# Substitutions in an antibody Fv against a Bacteroides efflux protein

The surface this Fv covers is helical, with aromatic and aliphatic side chains set among acidic and basic ones. It belongs to an outer membrane efflux protein from Bacteroides oleiciplenus YIT 12058, possibly just one domain of it.

Target: MYSEIEQAVADMNGQADEFYQADRQEEAMKIAHQLNLRKYEEGLVSAIDLHTSANRLMQARAEKLNARLKYSLKKRLVNYYKGEPFIGE

Starting Fv: VH: EVQLLESGGDLIQPGGSLRLSCAASGVDFDLLYMSWVRQAPGKGLEWVSIIYPGGSTYYADSVKGRFTISRDNSKNTLYLQMHSLRAEDTAVYYCARPSALLTIIVWGKGTTVTVSS VL: DIVMTQSPSFLSASVGDRVTITCRASQGNSLGLAWYQQKPGKAPKLLIQAALILQSGVPSRFSGSGSGTEFTLTISSLQPEDFATYYCQQGYGNSLTFGQGTKVEIK

Predicted complex (target, then binder):
Amino acid sequence: MYSEIEQAVADMNGQADEFYQADRQEEAMKIAHQLNLRKYEEGLVSAIDLHTSANRLMQARAEKLNARLKYSLKKRLVNYYKGEPFIGE
Amino acid sequence: EVQLLESGGDLIQPGGSLRLSCAASGVDFDLLYMSWVRQAPGKGLEWVSIIYPGGSTYYADSVKGRFTISRDNSKNTLYLQMHSLRAEDTAVYYCARPSALLTIIVWGKGTTVTVSS
Amino acid sequence: DIVMTQSPSFLSASVGDRVTITCRASQGNSLGLAWYQQKPGKAPKLLIQAALILQSGVPSRFSGSGSGTEFTLTISSLQPEDFATYYCQQGYGNSLTFGQGTKVEIK
């Protein structure tokens, strides 16, 4: 029981760290795509390059959303353990 | 859009303690990076502290051991607990929301801390 | 520990002038490099992210350049509302570091 609460909190914090990494990746891909858009408008990169950075951004956004949803589930588990009687009724 | 509002700035004597609060409005406070930045009168910006999603905290050397950053996710509130205050801690304290790349996207309006006899 | 050095610390210029502010970092991180504008009595405002990316609503006369350890903010034609102090900032590791600021005054 006590060990399960400690594990659930550790899992929630680990998922917050995974969210942090996905958030960094999404931000980096967003910036890369913004730069590619400017270069495309100047004729410096191809339409293929632009589509590639757009696809990478979309993938990073999906991974960020997924990491956020997983965090929400881990948080609900922590709240569940905190809300239950420590000894069964 | 996240909005930040600081409170708790006051006039206090050297050696005293003070707790600053920052109310955040908007989305998903739990997963925000939050930071404090200060500015002494007539001086530049100085980073003070940051708290990450998951609760890891980091401090500038000038405040380490005296200041504690914390958050209450249920109240969407960031705190800065200050102890052993010194005259050089006199500043406007800004609540800040950094991006994942540690660029500050949102600034609060600031709260003033004055440490003098 | 990162040291951020801005130059000049102070400049005076006329409306219409081209203004250039430099920021040197002891270690580079272009993705974390930002420029802020601060007017007296106000909180700072983000102008440029990732050394190069102009924030929404920032006039096109502002531009950022540079990479590695040297970065530049340029105002192509100074306007009266650009009277402010400008800061560069970099996140590195788990710390944020600001330059000392550049105060721009209109002649």

Every structure here is predicted, and every binding verdict is computed from those structures rather than measured. H: and L: mark the binder's heavy and light chains, numbered sequentially along each chain, while unprefixed residues are the target's. Each mutant is built on and compared with the reference, the best design so far.

## L:Q55R

L:Q55, in CDR-L2, has no consistent contact with the target. The L:Q55R variant is a keeper, predicted to bind better, and becomes the reference. The arginine makes no lasting contact either, but H:S99 and the backbones of H:A100 and H:L101 gain hydrogen bonds to E27. The benefit seems indirect, perhaps through how CDR-H3 sits.

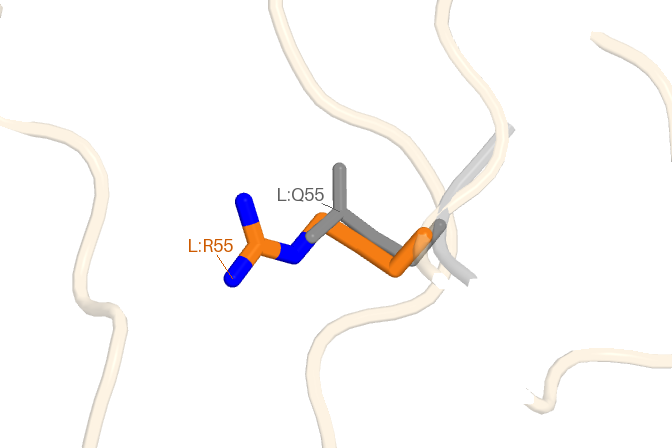
L:Q55R has no target residue near enough to draw; close-ups show old side chains in gray, new ones in orange and target residues in blue. These views use one predicted model apiece and draw its polar contacts as dashes; the text follows the consensus of the predictions, so the two can differ.

## H:D30E

H:D30, in CDR-H1, lies against Y71 and K75, hydrogen-bonding to the first and forming a salt bridge with the second. With H:D30E, predicted affinity is diminished versus the reference. Glutamate keeps the salt bridge but loses the hydrogen bond, and H:L31 leaves A16. The longer side chain also approaches E89, which may repel it.

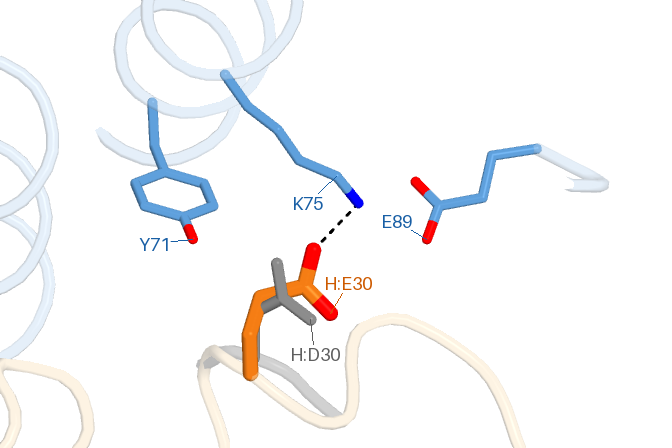
H:D30E with Y71, K75 and E89.

## H:A100I

H:A100, in CDR-H3, nestles against D23 and R24, with backbone hydrogen bonds to R24 and E27. The H:A100I variant's predicted engagement with the target fades sharply. No reliable binding arrangement emerges, so new contacts cannot be read. A branched side chain may simply not fit this close to the helix.

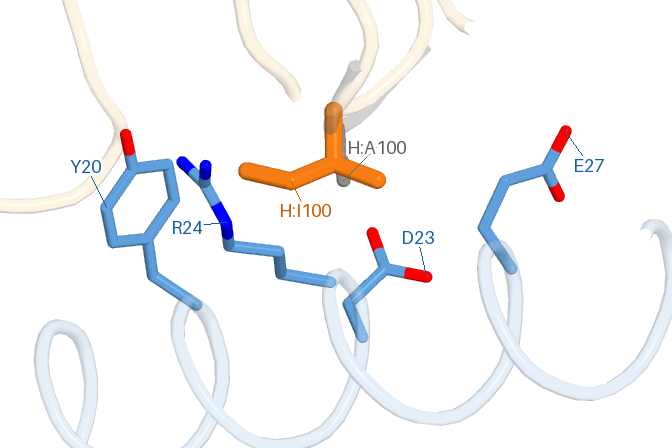
H:A100I with Y20, D23, R24 and E27.

## H:L31V/L:L31N

H:L31, in CDR-H1, touches A16, F19, R68 and Y71, while L:L31, in CDR-L1, touches I31. Under this pair, modeled binding is worse. Valine retains only F19 and Y71, asparagine just grazes A28 and I31, and L:I53 picks up I31. Reduced hydrophobic contact is a plausible cause, though the two substitutions cannot be separated here.

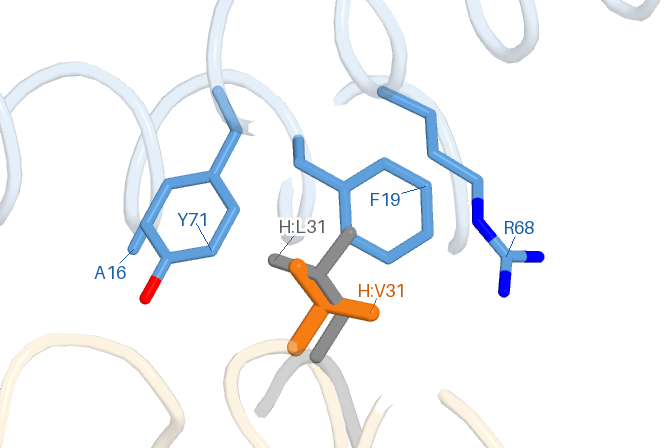
H:L31V with A16, F19, R68 and Y71.

## H:D30T/H:G54K

H:D30 engages Y71 and K75, and H:G54, in CDR-H2, only brushes N13, A16 and D17. The modeling suggests that this pair greatly loosens binding. It yields no trustworthy complex. Threonine cannot form the salt bridge, and lysine might crowd the helix, so either could be responsible.

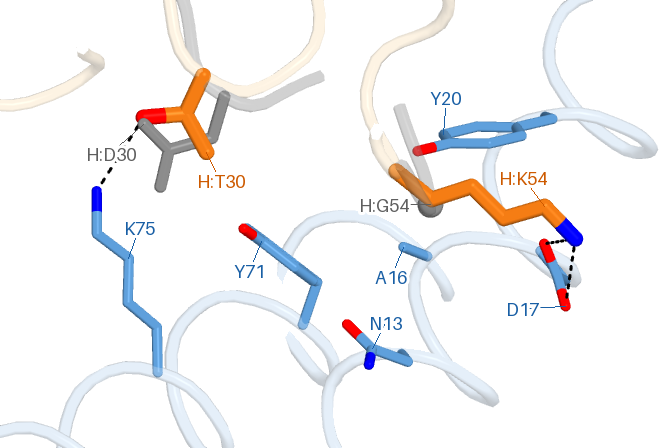
H:D30T/H:G54K with N13, A16, D17, Y20, Y71 and K75.

## L:L31G

L:L31 rests against I31. The L:L31G variant brings no real predicted gain or loss, and the reference stands. Glycine has no persistent contact, but L:I53 shifts from L35 to I31, and H:L101 adds R24 and A28. Those contacts may compensate. This tolerance hints that H:L31V caused the earlier pair's decline, although glycine is no direct test of asparagine.

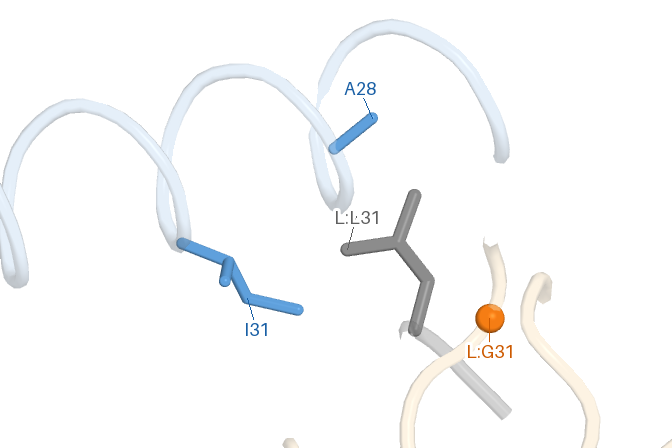
L:L31G with A28 and I31.

## H:L101P

H:L101, in CDR-H3, meets E27 through both packing and a backbone hydrogen bond. With H:L101P, predicted affinity is greatly diminished. Proline only skims R24, H:A100 loses D23 and its bond to E27, and L:L52 loses its backbone bond to R38. Proline has no amide hydrogen to donate and constrains the loop, which probably compounds the loss of leucine's side chain.

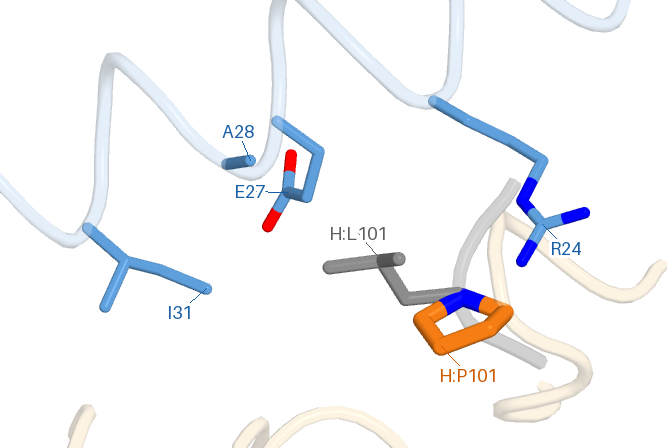
H:L101P with R24, E27, A28 and I31.

## H:Y52F/H:G54S

In CDR-H2, H:Y52 lies against Y20, and H:G54 sits at the fringe of N13, A16 and D17. This variant's predicted engagement intensifies, making it the new reference. Phenylalanine keeps Y20, serine hydrogen-bonds to D17, and H:Y33 gains contact with D23. A small hydroxyl donor suits a nearby carboxylate, but neither substitution is tested alone, so the credit belongs to the pair.

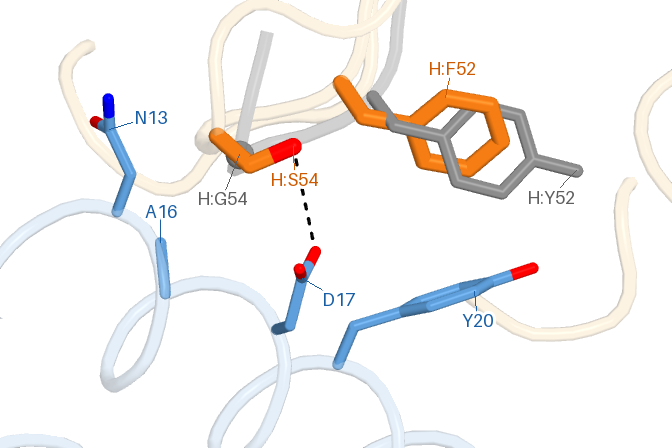
H:Y52F/H:G54S with N13, A16, D17 and Y20.

## H:D30Q

H:D30 still has its hydrogen bond to Y71 and salt bridge to K75. Under H:D30Q, computed binding is far worse. Neutral glutamine loses both and is left only faintly in touch with K75. Taken with glutamate's milder setback, this suggests that negative charge matters most here and short reach helps.

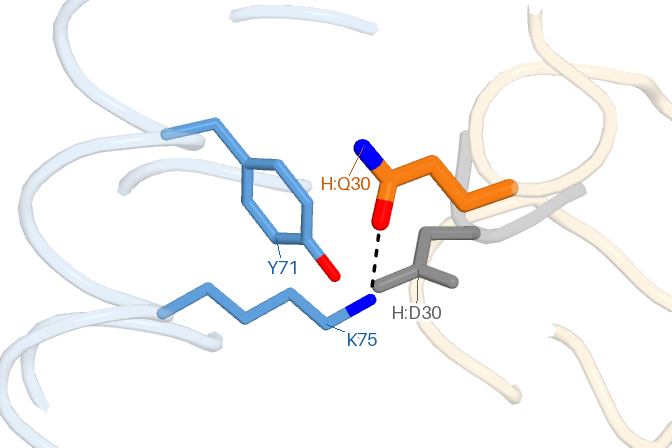
H:D30Q with Y71 and K75.

## H:L101A

H:L101 leans on E27 and bonds to it through the backbone. The modeled complex suggests that H:L101A loosens binding severely. Alanine scarcely reaches E27, H:S99 and H:A100 lose their hydrogen bonds to it, and H:Y33 leaves D23. Since alanine retains an amide hydrogen, leucine's side chain itself appears to hold the loop in place.

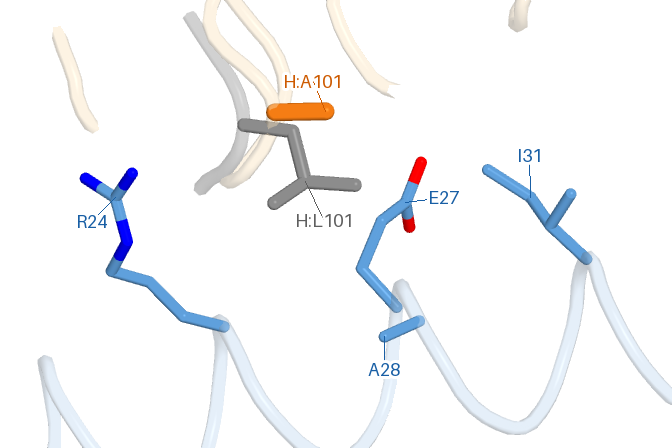
H:L101A with R24, E27, A28 and I31.

## H:L101K

The same leucine, seated against E27, now becomes lysine. The H:L101K variant is one to drop, with far worse predicted binding. Lysine keeps the E27 packing and backbone bond and adds A28, but forms no salt bridge. H:D28 gains packing against R68, while H:Y33 loses D23 and L:Q49 its hydrogen bond to E27. All three replacements point to a need for leucine's nonpolar bulk, even beside an acidic residue.

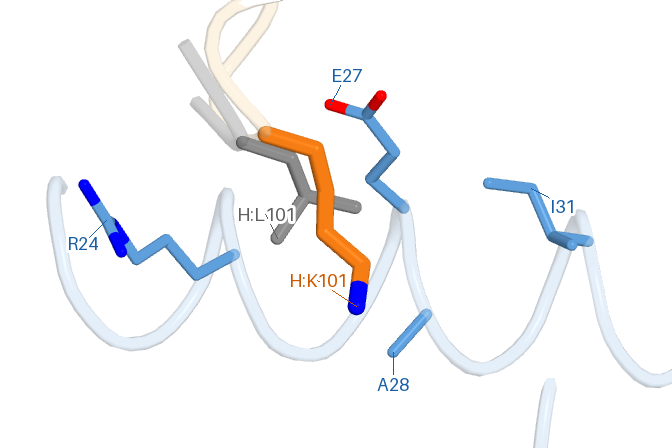
H:L101K with R24, E27, A28 and I31.

## H:P53I

H:P53, in CDR-H2, makes only glancing contact with A16. With H:P53I, predicted affinity is improved, and this mutant becomes the reference. Isoleucine fits against A16, F19 and Y71, a patch well suited to a branched hydrophobe. That gain apparently outweighs the cost at H:D30, which loses Y71 and its packing against K75 but keeps the salt bridge.

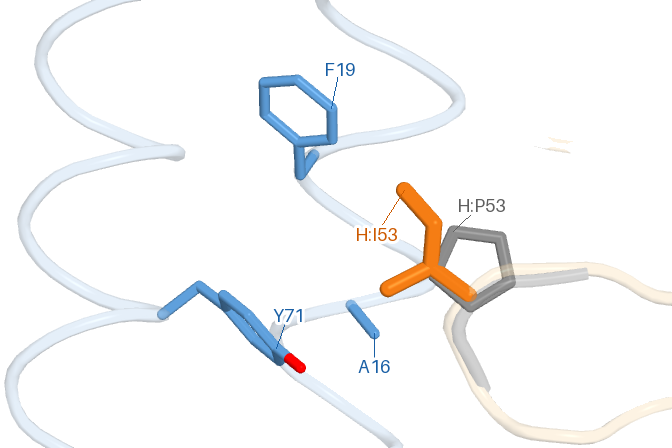
H:P53I with A16, F19 and Y71.

## L:I53V

L:I53, in CDR-L2, sits against L35. The L:I53V variant's engagement likely remains steady in the prediction, so the reference is unchanged. Valine preserves the L35 contact, suggesting that isoleucine's extra carbon contributes little.

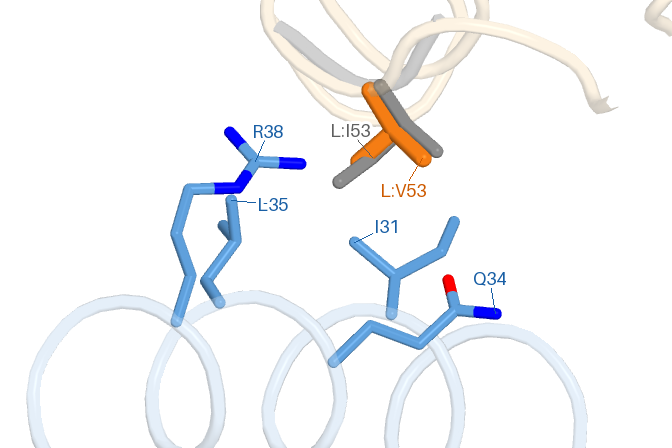
L:I53V with I31, Q34, L35 and R38.

## H:F52I

H:F52 sets its ring against Y20. Under H:F52I, modeled binding is much worse. Isoleucine finds no stable contact, and H:Y33 loses packing with D23, H:I53 with Y71 and H:S54 with N13, although H:D30 regains Y71. A shorter side chain branching next to the backbone probably cannot reach Y20, unsettling its neighbors.

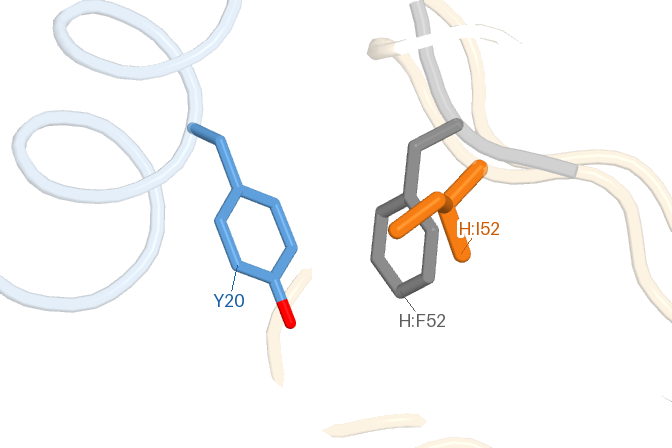
H:F52I with Y20.

## H:F52L

The ring of H:F52, Y20's partner, is now exchanged for leucine. The modeled complex suggests that H:F52L loosens binding, though less than isoleucine does. Leucine still reaches Y20, and L:N94 gains a hydrogen bond to that tyrosine, but H:A100 loses contact with it. A flat aromatic face seems to match Y20 better than either aliphatic shape.

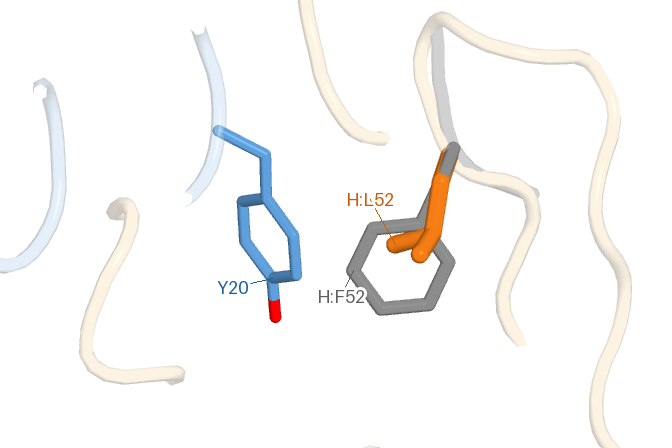
H:F52L with Y20.

## The best design and what the target favors

The best design carries L:Q55R, H:Y52F/H:G54S and H:P53I. It is predicted to bind far better than the starting Fv, with a confidently modeled interface.

Final Fv: VH: EVQLLESGGDLIQPGGSLRLSCAASGVDFDLLYMSWVRQAPGKGLEWVSIIFISGSTYYADSVKGRFTISRDNSKNTLYLQMHSLRAEDTAVYYCARPSALLTIIVWGKGTTVTVSS VL: DIVMTQSPSFLSASVGDRVTITCRASQGNSLGLAWYQQKPGKAPKLLIQAALILRSGVPSRFSGSGSGTEFTLTISSLQPEDFATYYCQQGYGNSLTFGQGTKVEIK

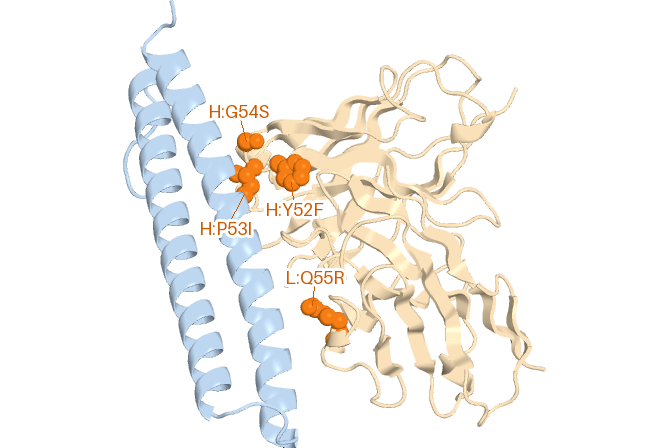
The whole final complex, with the target in pale blue, the binder in pale orange and side chains that differ from the start as orange spheres.

The predictions favor an interface carried mainly by the heavy chain. They prefer an aromatic ring at H:52 against Y20 and isoleucine at H:53 against A16, F19 and Y71, with the neighboring H:L31 best retained. Aspartate suits H:30 opposite K75, and serine at H:54 complements D17, though its separate contribution is unknown. In CDR-H3, a small H:A100 and a nonpolar H:L101 appear to support the hydrogen bonds around R24 and E27.

The light-chain contacts tested, at I31 and L35, tolerate smaller side chains, and arginine at L:55 is favored without a direct contact. The changes to avoid, by these predictions, are lengthening or neutralizing H:D30, making H:52 aliphatic, adding branched bulk at H:100, and replacing H:L101 with proline, alanine or lysine.